The target is ComFB, a late competence development protein, here from Methylomonas. Its sequence is: MFDICNYYEQLVTDQLWQLKEQSEETLPPSFLMDVACLALNSLPNCYVRNLVDKGAGMTEKEHQDMRDAAMKAIEQAILVVNRHPHDARDE

The site is mostly helical and has two parts. One is a helix face carrying Q10, T13, D14, W17, Q18 and E21. The other runs from N50 to R67, with the hydrophobic L51 and V52 beside the acidic D53 and the small G55 and A56.

The starting design is an 86-residue minibinder: MLRIIERLLRTVEEIYEIAGYPRRRKILRQALEMIRRLLREKGGGITREEAVDLAEKVYELVDFMEDPRLEGHLRRVKALLEEARN

Predicted complex (target, then binder):
Amino acid sequence: MFDICNYYEQLVTDQLWQLKEQSEETLPPSFLMDVACLALNSLPNCYVRNLVDKGAGMTEKEHQDMRDAAMKAIEQAILVVNRHPHDARDE
Amino acid sequence: MLRIIERLLRTVEEIYEIAGYPRRRKILRQALEMIRRLLREKGGGITREEAVDLAEKVYELVDFMEDPRLEGHLRRVKALLEEARN
């Protein structure tokens, strides 16, 4: 079985979990999933076999740059999803 | 080196129980598997270089989580790293 990870997926989902927990209003799961998909699709791919090894191979600046890129992608994705308030996306 | 890695395992197990962000559990599970594999495959044959490398990776992982609940654990991992370096 393939056990391949995306480091940006780790960052985006973690940051979205934080947003969910800090929000005064209940954020629907469909909203969070739409935001996650749009954010990840706007970020470069970062596939690795081991998230720990990837993190250890980066400098502090590289870590911060990736966290900042993920946050920015999330912010932009939220704007897009809010302009299209439909819960389901036709594929 | 065995005792140092056993203590590292216990510390990361505690971090795993405290981590309040379910998505972070994937990276922590990978860290636990790395430690458990080293213990299982090498045991008393764990070299200083292997112990330092693993402890460094764990230290950076916990440091970059930036979780205030884990400050004590981060200090403990740092102490284990320094012990391995000696």
């Amino acid at each position: 079985m393939f056990d391949i990870c995306n480091y940006y997926e780790q960052l985006v989902t973690d940051q979205l979990w934080q947003l969910k927990e800090q929000s005064e209003e209940t954020l629907p799961p469909s909203f969070l999933m739409d935001v996650a998909c749009l954010a990840l699709n706007s970020l470069p791919n970062c596939y690795v076999r081991n998230l720990v090894d990837k993190g250890a191979g980066m400098t502090e600046k590289e870590h911060q740059d990736m966290r900042d890129a993920a946050m920015k992608a999330i912010e932009q994705a939220i704007l897009v999803v809010n302009r299209h308030p439909h819960d389901a996306r036709d594929e | 080196m065995l005792r140092i890695i056993e203590r590292l395992l216990r510390t990361v197990e505690e971090i795993y129980e405290i981590a309040g962000y379910p998505r972070r559990r994937k990276i922590l599970r990978q860290a636990l598997e790395m430690i458990r594999r080293l213990l299982r495959e090498k045991g008393g044959g764990i070299t200083r270089e292997e112990a330092v490398d693993l402890a460094e990776k764990v230290y950076e992982l916990v440091d970059f989580m930036e979780d205030p609940r884990l400050e004590g654990h981060l200090r403990r991992v740092k102490a284990l790293l320094e012990e391995a370096r000696n």

The binder's second helix lays P22 against target W17 and pairs R24 with target D14, while K26, I27, Q30 and M34 gather around target L51 and V52. From the third helix, K57 pairs with target D53 and F64 rests against target E60 and H63. In the loop beyond, E66 pairs with target R67.

Nothing here is measured in the lab: the structures and the effects on binding are all computed predictions. Each variant is made from, and compared with, the best design so far, which I call the template.

As a result of G20E, predicted affinity for the target is lost. Binder G20 sits in a loop and has no lasting contact with the target, yet with glutamate there the complex cannot be modelled reliably. The loop may favor glycine's flexibility, or the charge may be unwelcome in this setting, but the contacts do not say.

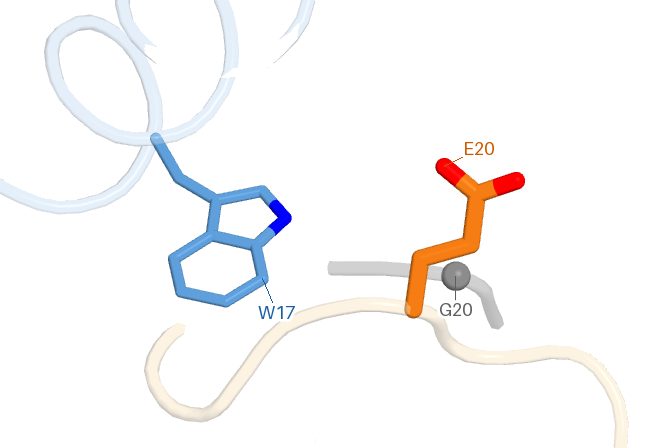
G20E laid onto the template's pose near target W17, with the old side chain in gray, the new one in orange and the target in blue. The close-ups each come from a single predicted structure, whose polar contacts are dashed; the text counts only contacts that most of the models share.

With K26W and K57R in place, predicted binding is far weaker than for the template. K26, in the second helix, lies against target L51, and K57, in the third, reaches target D53 and A56. The variant has no convincing docked arrangement. Arginine keeps the charge, so the bulky tryptophan is the more obvious suspect, though the two effects cannot be separated.

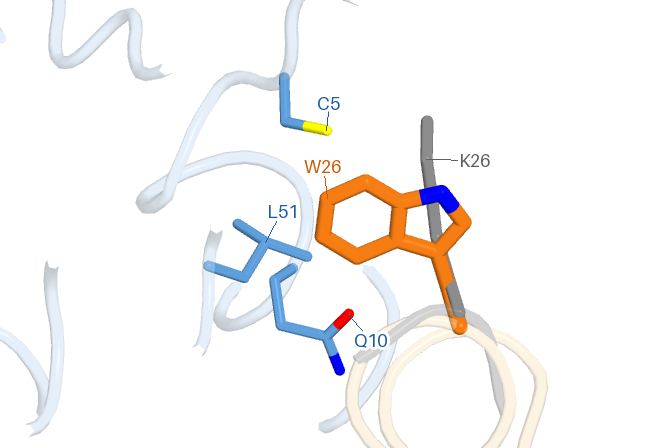
K26W laid onto the template's pose, with target C5, Q10 and L51.

Here R23A is examined, and predicted binding is enhanced by it. The arginine, near the start of the second helix, only grazes target Q10, T13 and D14. Alanine settles against T13, and its backbone hydrogen bonds to Q10. Binder Q30, F64 and E66 gain packing with target N50, G55 and R67 respectively, although I27 leaves target V52. Removing a long, little-used side chain probably lets the helix seat more closely. This variant becomes the template.

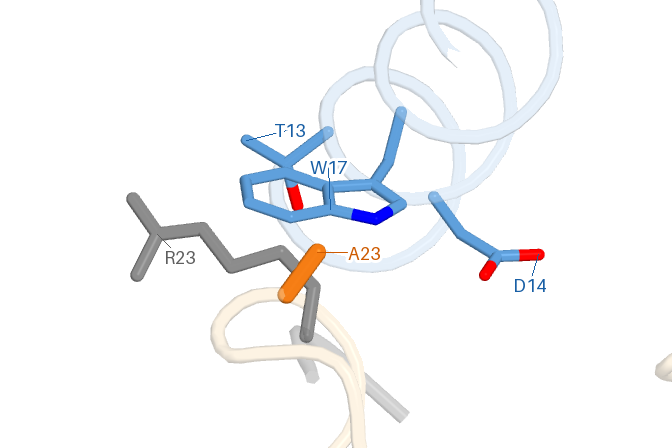
R23A beside target T13, D14 and W17.

Q30Y brings a large loss of predicted affinity. Binder Q30, in the second helix, touches target N50 and L51 and hydrogen bonds to the L51 backbone. Tyrosine keeps the packing and extends it to target C5, but gives up the hydrogen bond. I infer that a well-placed polar group is worth more here than added surface.

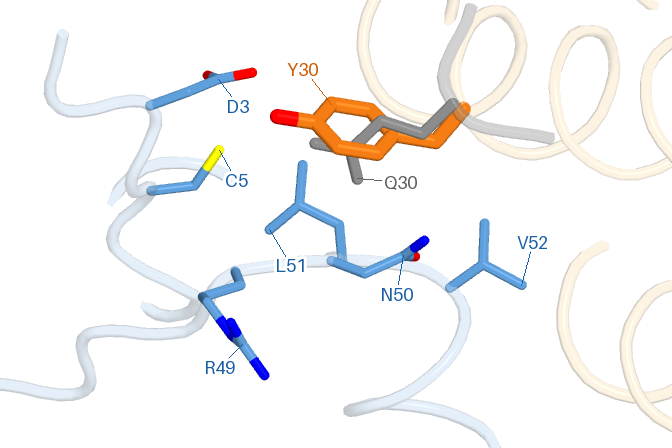
Q30Y among target C5, N50, L51 and V52.

With E66G in place, modelled binding is weaker than for the template. This loop glutamate lies along target R67 and forms a salt bridge with it, and glycine can do neither. Binder F64 trades its contact with target G55 for one with R67, which apparently does not make up for the missing charge pair.

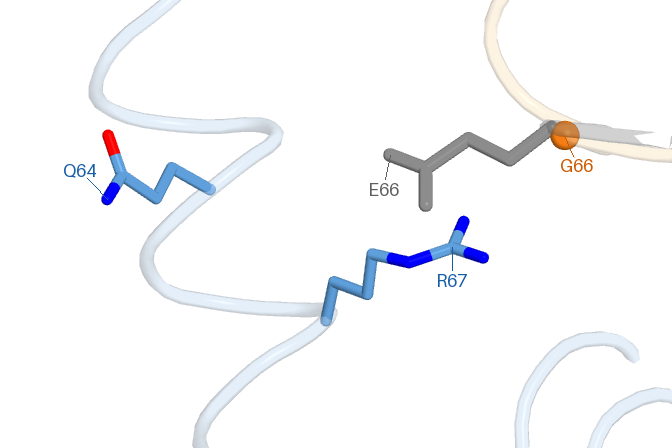
E66G near target Q64 and R67.

Next come R24Y and E66D together, and predicted binding is greatly diminished. Both positions hold salt bridges in the template, R24 from the second helix to target D14 and E66 from the loop to target R67. Tyrosine removes the positive charge, and aspartate shortens the reach of the negative one. Either could matter, and there is no trustworthy model of the complex to tell them apart.

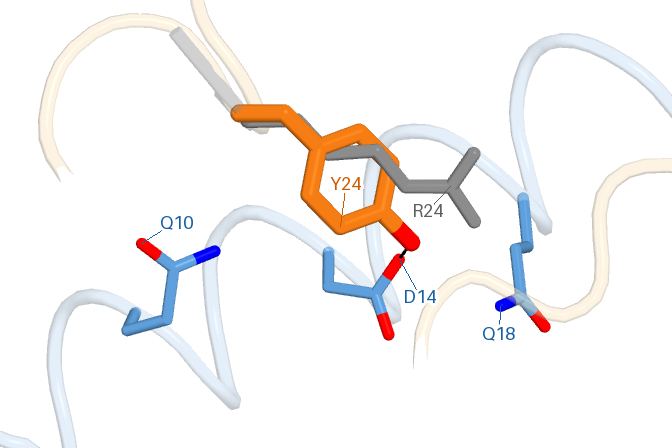
R24Y with target Q10, D14 and Q18.

As a result of M34Q, computed affinity falls. The methionine, further along the second helix, makes hydrophobic contact with target V52. Glutamine instead hydrogen bonds to target D53, while binder K57 picks up contact with V52. The new polar bond seems a poor exchange for methionine's cover of the valine.

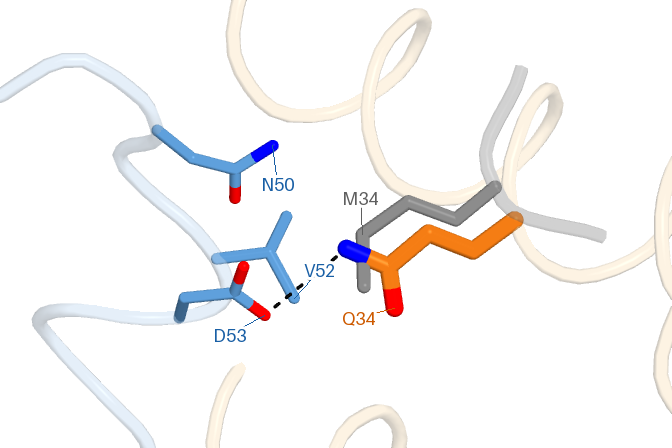
M34Q beside target N50, V52 and D53.

With A23I in place, binding is predicted to be much weaker than for the template. Isoleucine keeps alanine's backbone hydrogen bond to target Q10 and its contact with T13, and also reaches D14 and W17. Its neighbors pay for this: binder P22 loses its packing against W17, and R24 against D14. Further off, F64 leaves target G55. The branched side chain appears to wedge the surfaces apart, which fits the advantage of alanine over arginine.

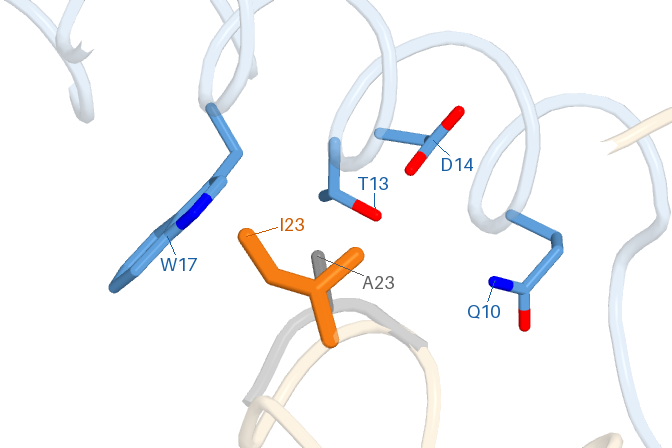
A23I against target Q10, T13, D14 and W17.

Here Y21I and Q30E are examined together, and they diminish predicted binding. In the loop, isoleucine touches target W17 as the tyrosine does. Glutamate keeps the contacts with target N50 and L51, and its hydrogen bonding extends to the backbone of V52 as well as L51. Binder A23 and I27 even gain contact with target D14 and V52. The contacts therefore do not explain the decline. Losing an aromatic ring and partly burying a charge are both possible costs.

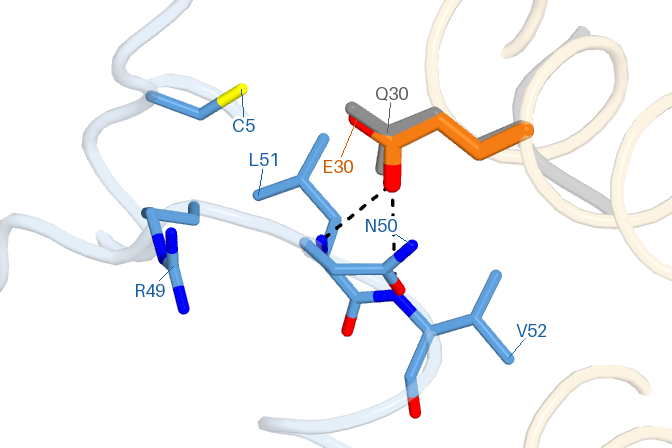
Q30E among target C5, N50, L51 and V52.

Predicted affinity is lost as a result of R24N. Arginine lies against target D14 and forms a salt bridge with it, whereas the shorter, neutral asparagine offers only a hydrogen bond. Binder A23 gains contact with D14, but F64 and E66 lose packing against target G55 and R67. The aspartate seems better served by a long, positively charged partner.

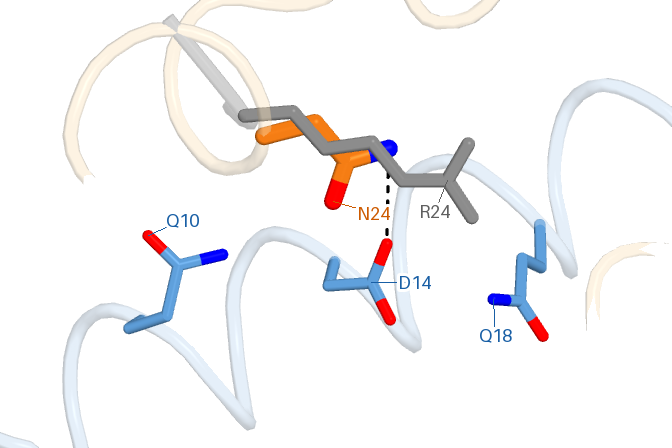
R24N with target Q10, D14 and Q18.

With Q30L and K57Y in place, computed binding is far weaker than for the template. Leucine cannot make glutamine's side-chain hydrogen bond to the target L51 backbone, and tyrosine cannot replace lysine's salt bridge to target D53. The binder is no longer placed with any certainty. Losing both polar anchors is a plausible cause, but the share of each is unknown.

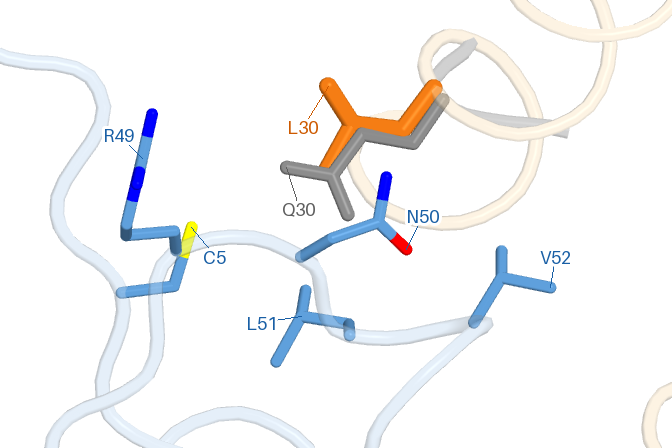
Q30L laid onto the template's pose, near target N50, L51 and V52.

K57I is examined on its own, and predicted binding is diminished by it. Isoleucine preserves lysine's contact with target A56 but leaves D53 without its salt bridge. Elsewhere, binder Y21 gains a hydrogen bond to the target D14 backbone, while R24 and F64 lose packing against D14 and G55. Hydrophobic contact alone appears insufficient at position 57.

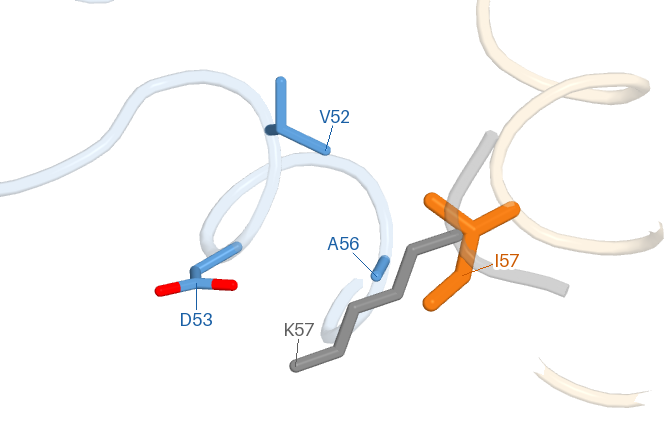
K57I beside target V52, D53 and A56.

As a result of F64W, predicted affinity is neither appreciably gained nor lost. Both rings, late in the third helix, rest against target H63, and the backbone hydrogen bond to target R67 persists. Tryptophan adds a hydrogen bond to H63 and gives up contact with target G55, changes that may roughly cancel. The template keeps phenylalanine.

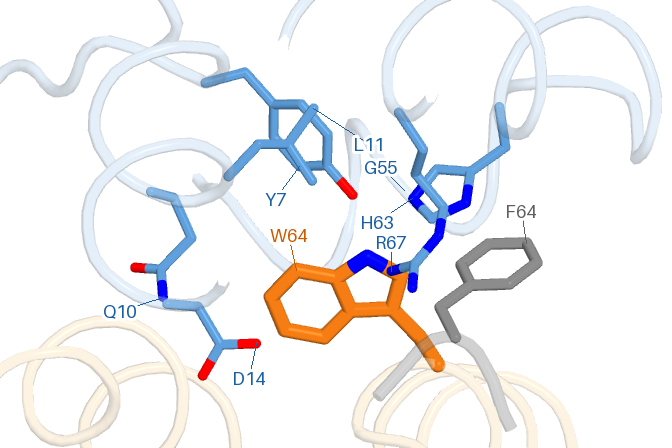
F64W with surrounding target residues, including G55, H63 and R67.

With M34G in place, modelled binding is weaker than for the template. Methionine's contact with target V52 disappears and nothing replaces it. Glycine may also loosen the helix, but taken with M34Q, the result suggests that this position needs a hydrophobic side chain that reaches the valine.

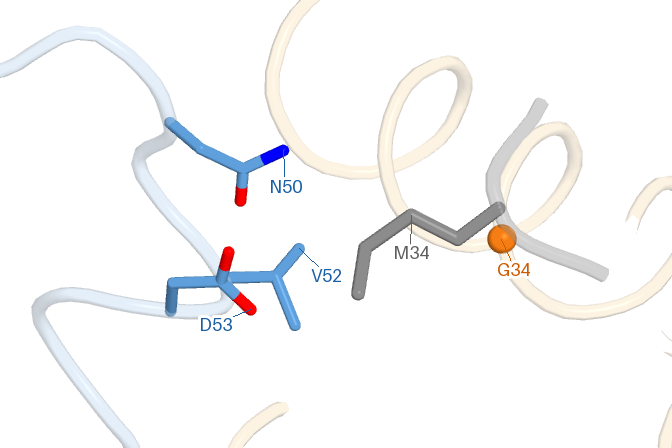
M34G beside target N50, V52 and D53.

Here G44E is examined, and predicted binding is essentially unaffected. The position lies in the loop between the second and third helices, where neither residue engages the target, so the added charge presumably faces solvent. The substitution is not carried forward.

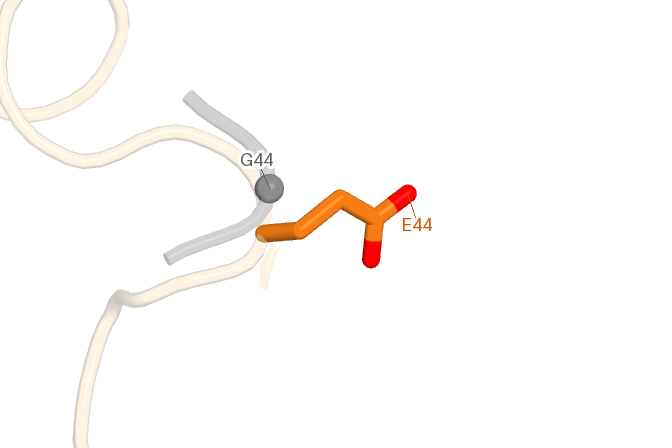
G44E, with no target residue close enough to be drawn.

As a result of E60I, predicted affinity is gained. Binder E60, in the third helix, only skims target G55, A56 and M58, whereas isoleucine sits firmly against A56. That patch offers a carboxylate no charged partner, and target D53 is in the vicinity, so a nonpolar side chain is probably the better match. E60I joins R23A in the template.

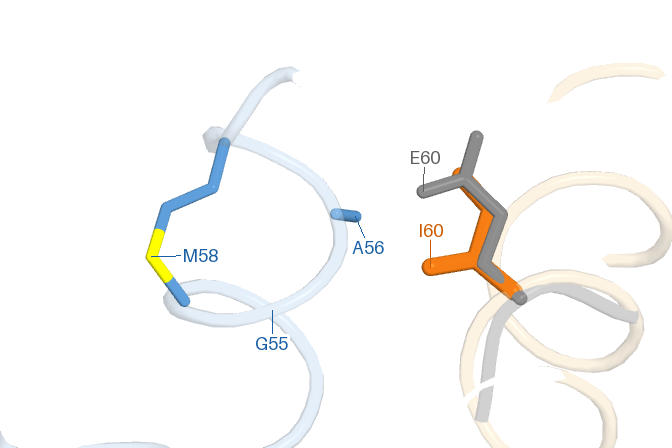
E60I against target G55, A56 and M58.

With K57E in place, binding is expected to be weaker than for the new template. Contact with target A56 survives, but the salt bridge to D53 gives way to acid facing acid. Together with K57I, this points to the positive charge as the important part of the lysine's contribution.

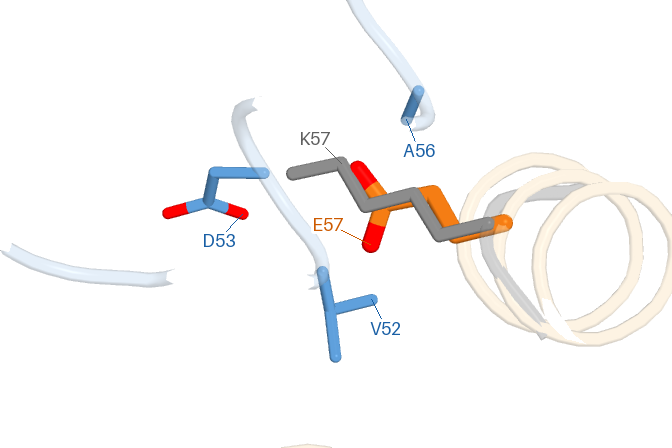
K57E beside target V52, D53 and A56.

Next is M65N, which diminishes predicted binding. At the end of the third helix, methionine and asparagine alike make only glancing contact with target D14 and Q18, so the interface offers no clear explanation. Methionine may support the binder's own fold, and asparagine is less favorable in a helix.

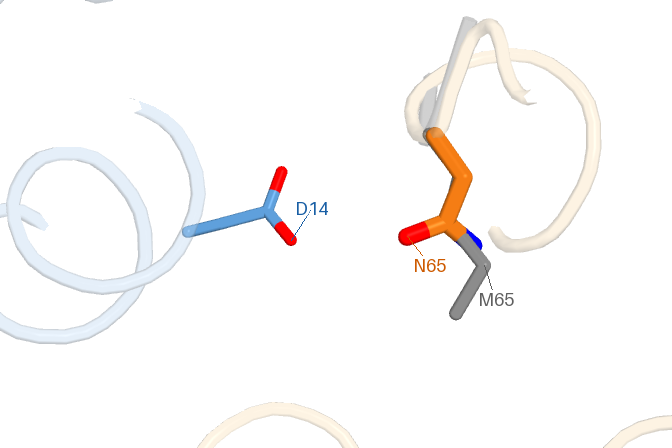
M65N near target D14.

As a result of G20E and L61N together, predicted affinity is gained. Binder L61, in the third helix, hardly reaches target V52, while asparagine lies against it and hydrogen bonds to its backbone. In the loop, E20 comes close to the like charge of target E21. Nearby, binder Y21 loses a hydrogen bond to target D14 but gains packing against D14 and Q18. Binder A23 shifts its packing from target T13 to Q10, and K26 leaves target C5.

The new backbone hydrogen bond is an attractive explanation, since G20E alone lowers predicted binding in the starting design. But the template has changed since then and L61N is never tried alone, so the gain belongs to the pair. Both are kept.

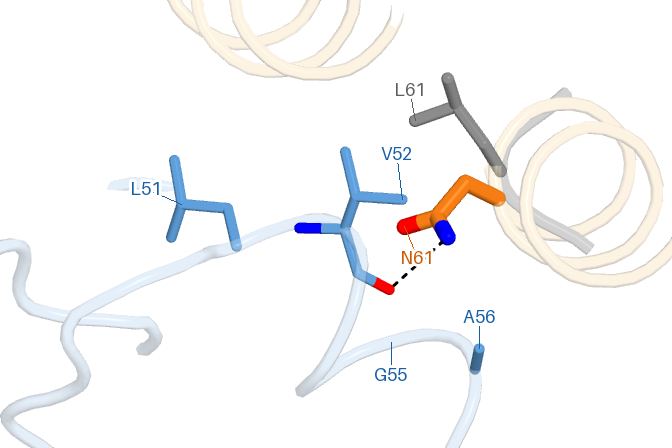
L61N among target L51, V52, G55 and A56.

The best design overall carries G20E, R23A, E60I and L61N. Its interface is modelled with confidence, and its predicted binding is far stronger than that of the starting design. Its sequence is: MLRIIERLLRTVEEIYEIAEYPARRKILRQALEMIRRLLREKGGGITREEAVDLAEKVYINVDFMEDPRLEGHLRRVKALLEEARN

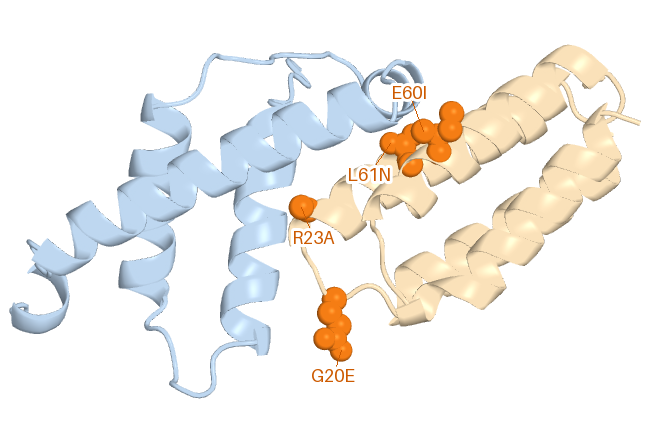
The whole final complex, with the target in pale blue, the binder in pale orange and the side chains that differ from the start as orange spheres.

Against this target, the predictions favor a hydrophobic center held by well-placed polar groups. Binder K26 and I27 cover target L51, M34 covers V52, and a nonpolar residue such as isoleucine at binder position 60 meets A56. Neutral amides at binder positions 30 and 61 hydrogen bond to the backbone of target L51 and V52, although N61 is supported only in the company of E20. Around this center, the favored charges are positive at binder positions 24 and 57, facing target D14 and D53, and negative at 66, facing R67. Binder Y21 and P22 lie against target W17, position 23 does best when small, and either phenylalanine or tryptophan serves at 64 against target H63.

The predictions argue against bulk at binder position 23, an aromatic ring at 30, a polar or absent side chain at 34, asparagine at 65, and removing or reversing a salt-bridging charge. Added contact is no guarantee of better predicted binding, particularly when it displaces a neighbor or costs a hydrogen bond to the target's backbone.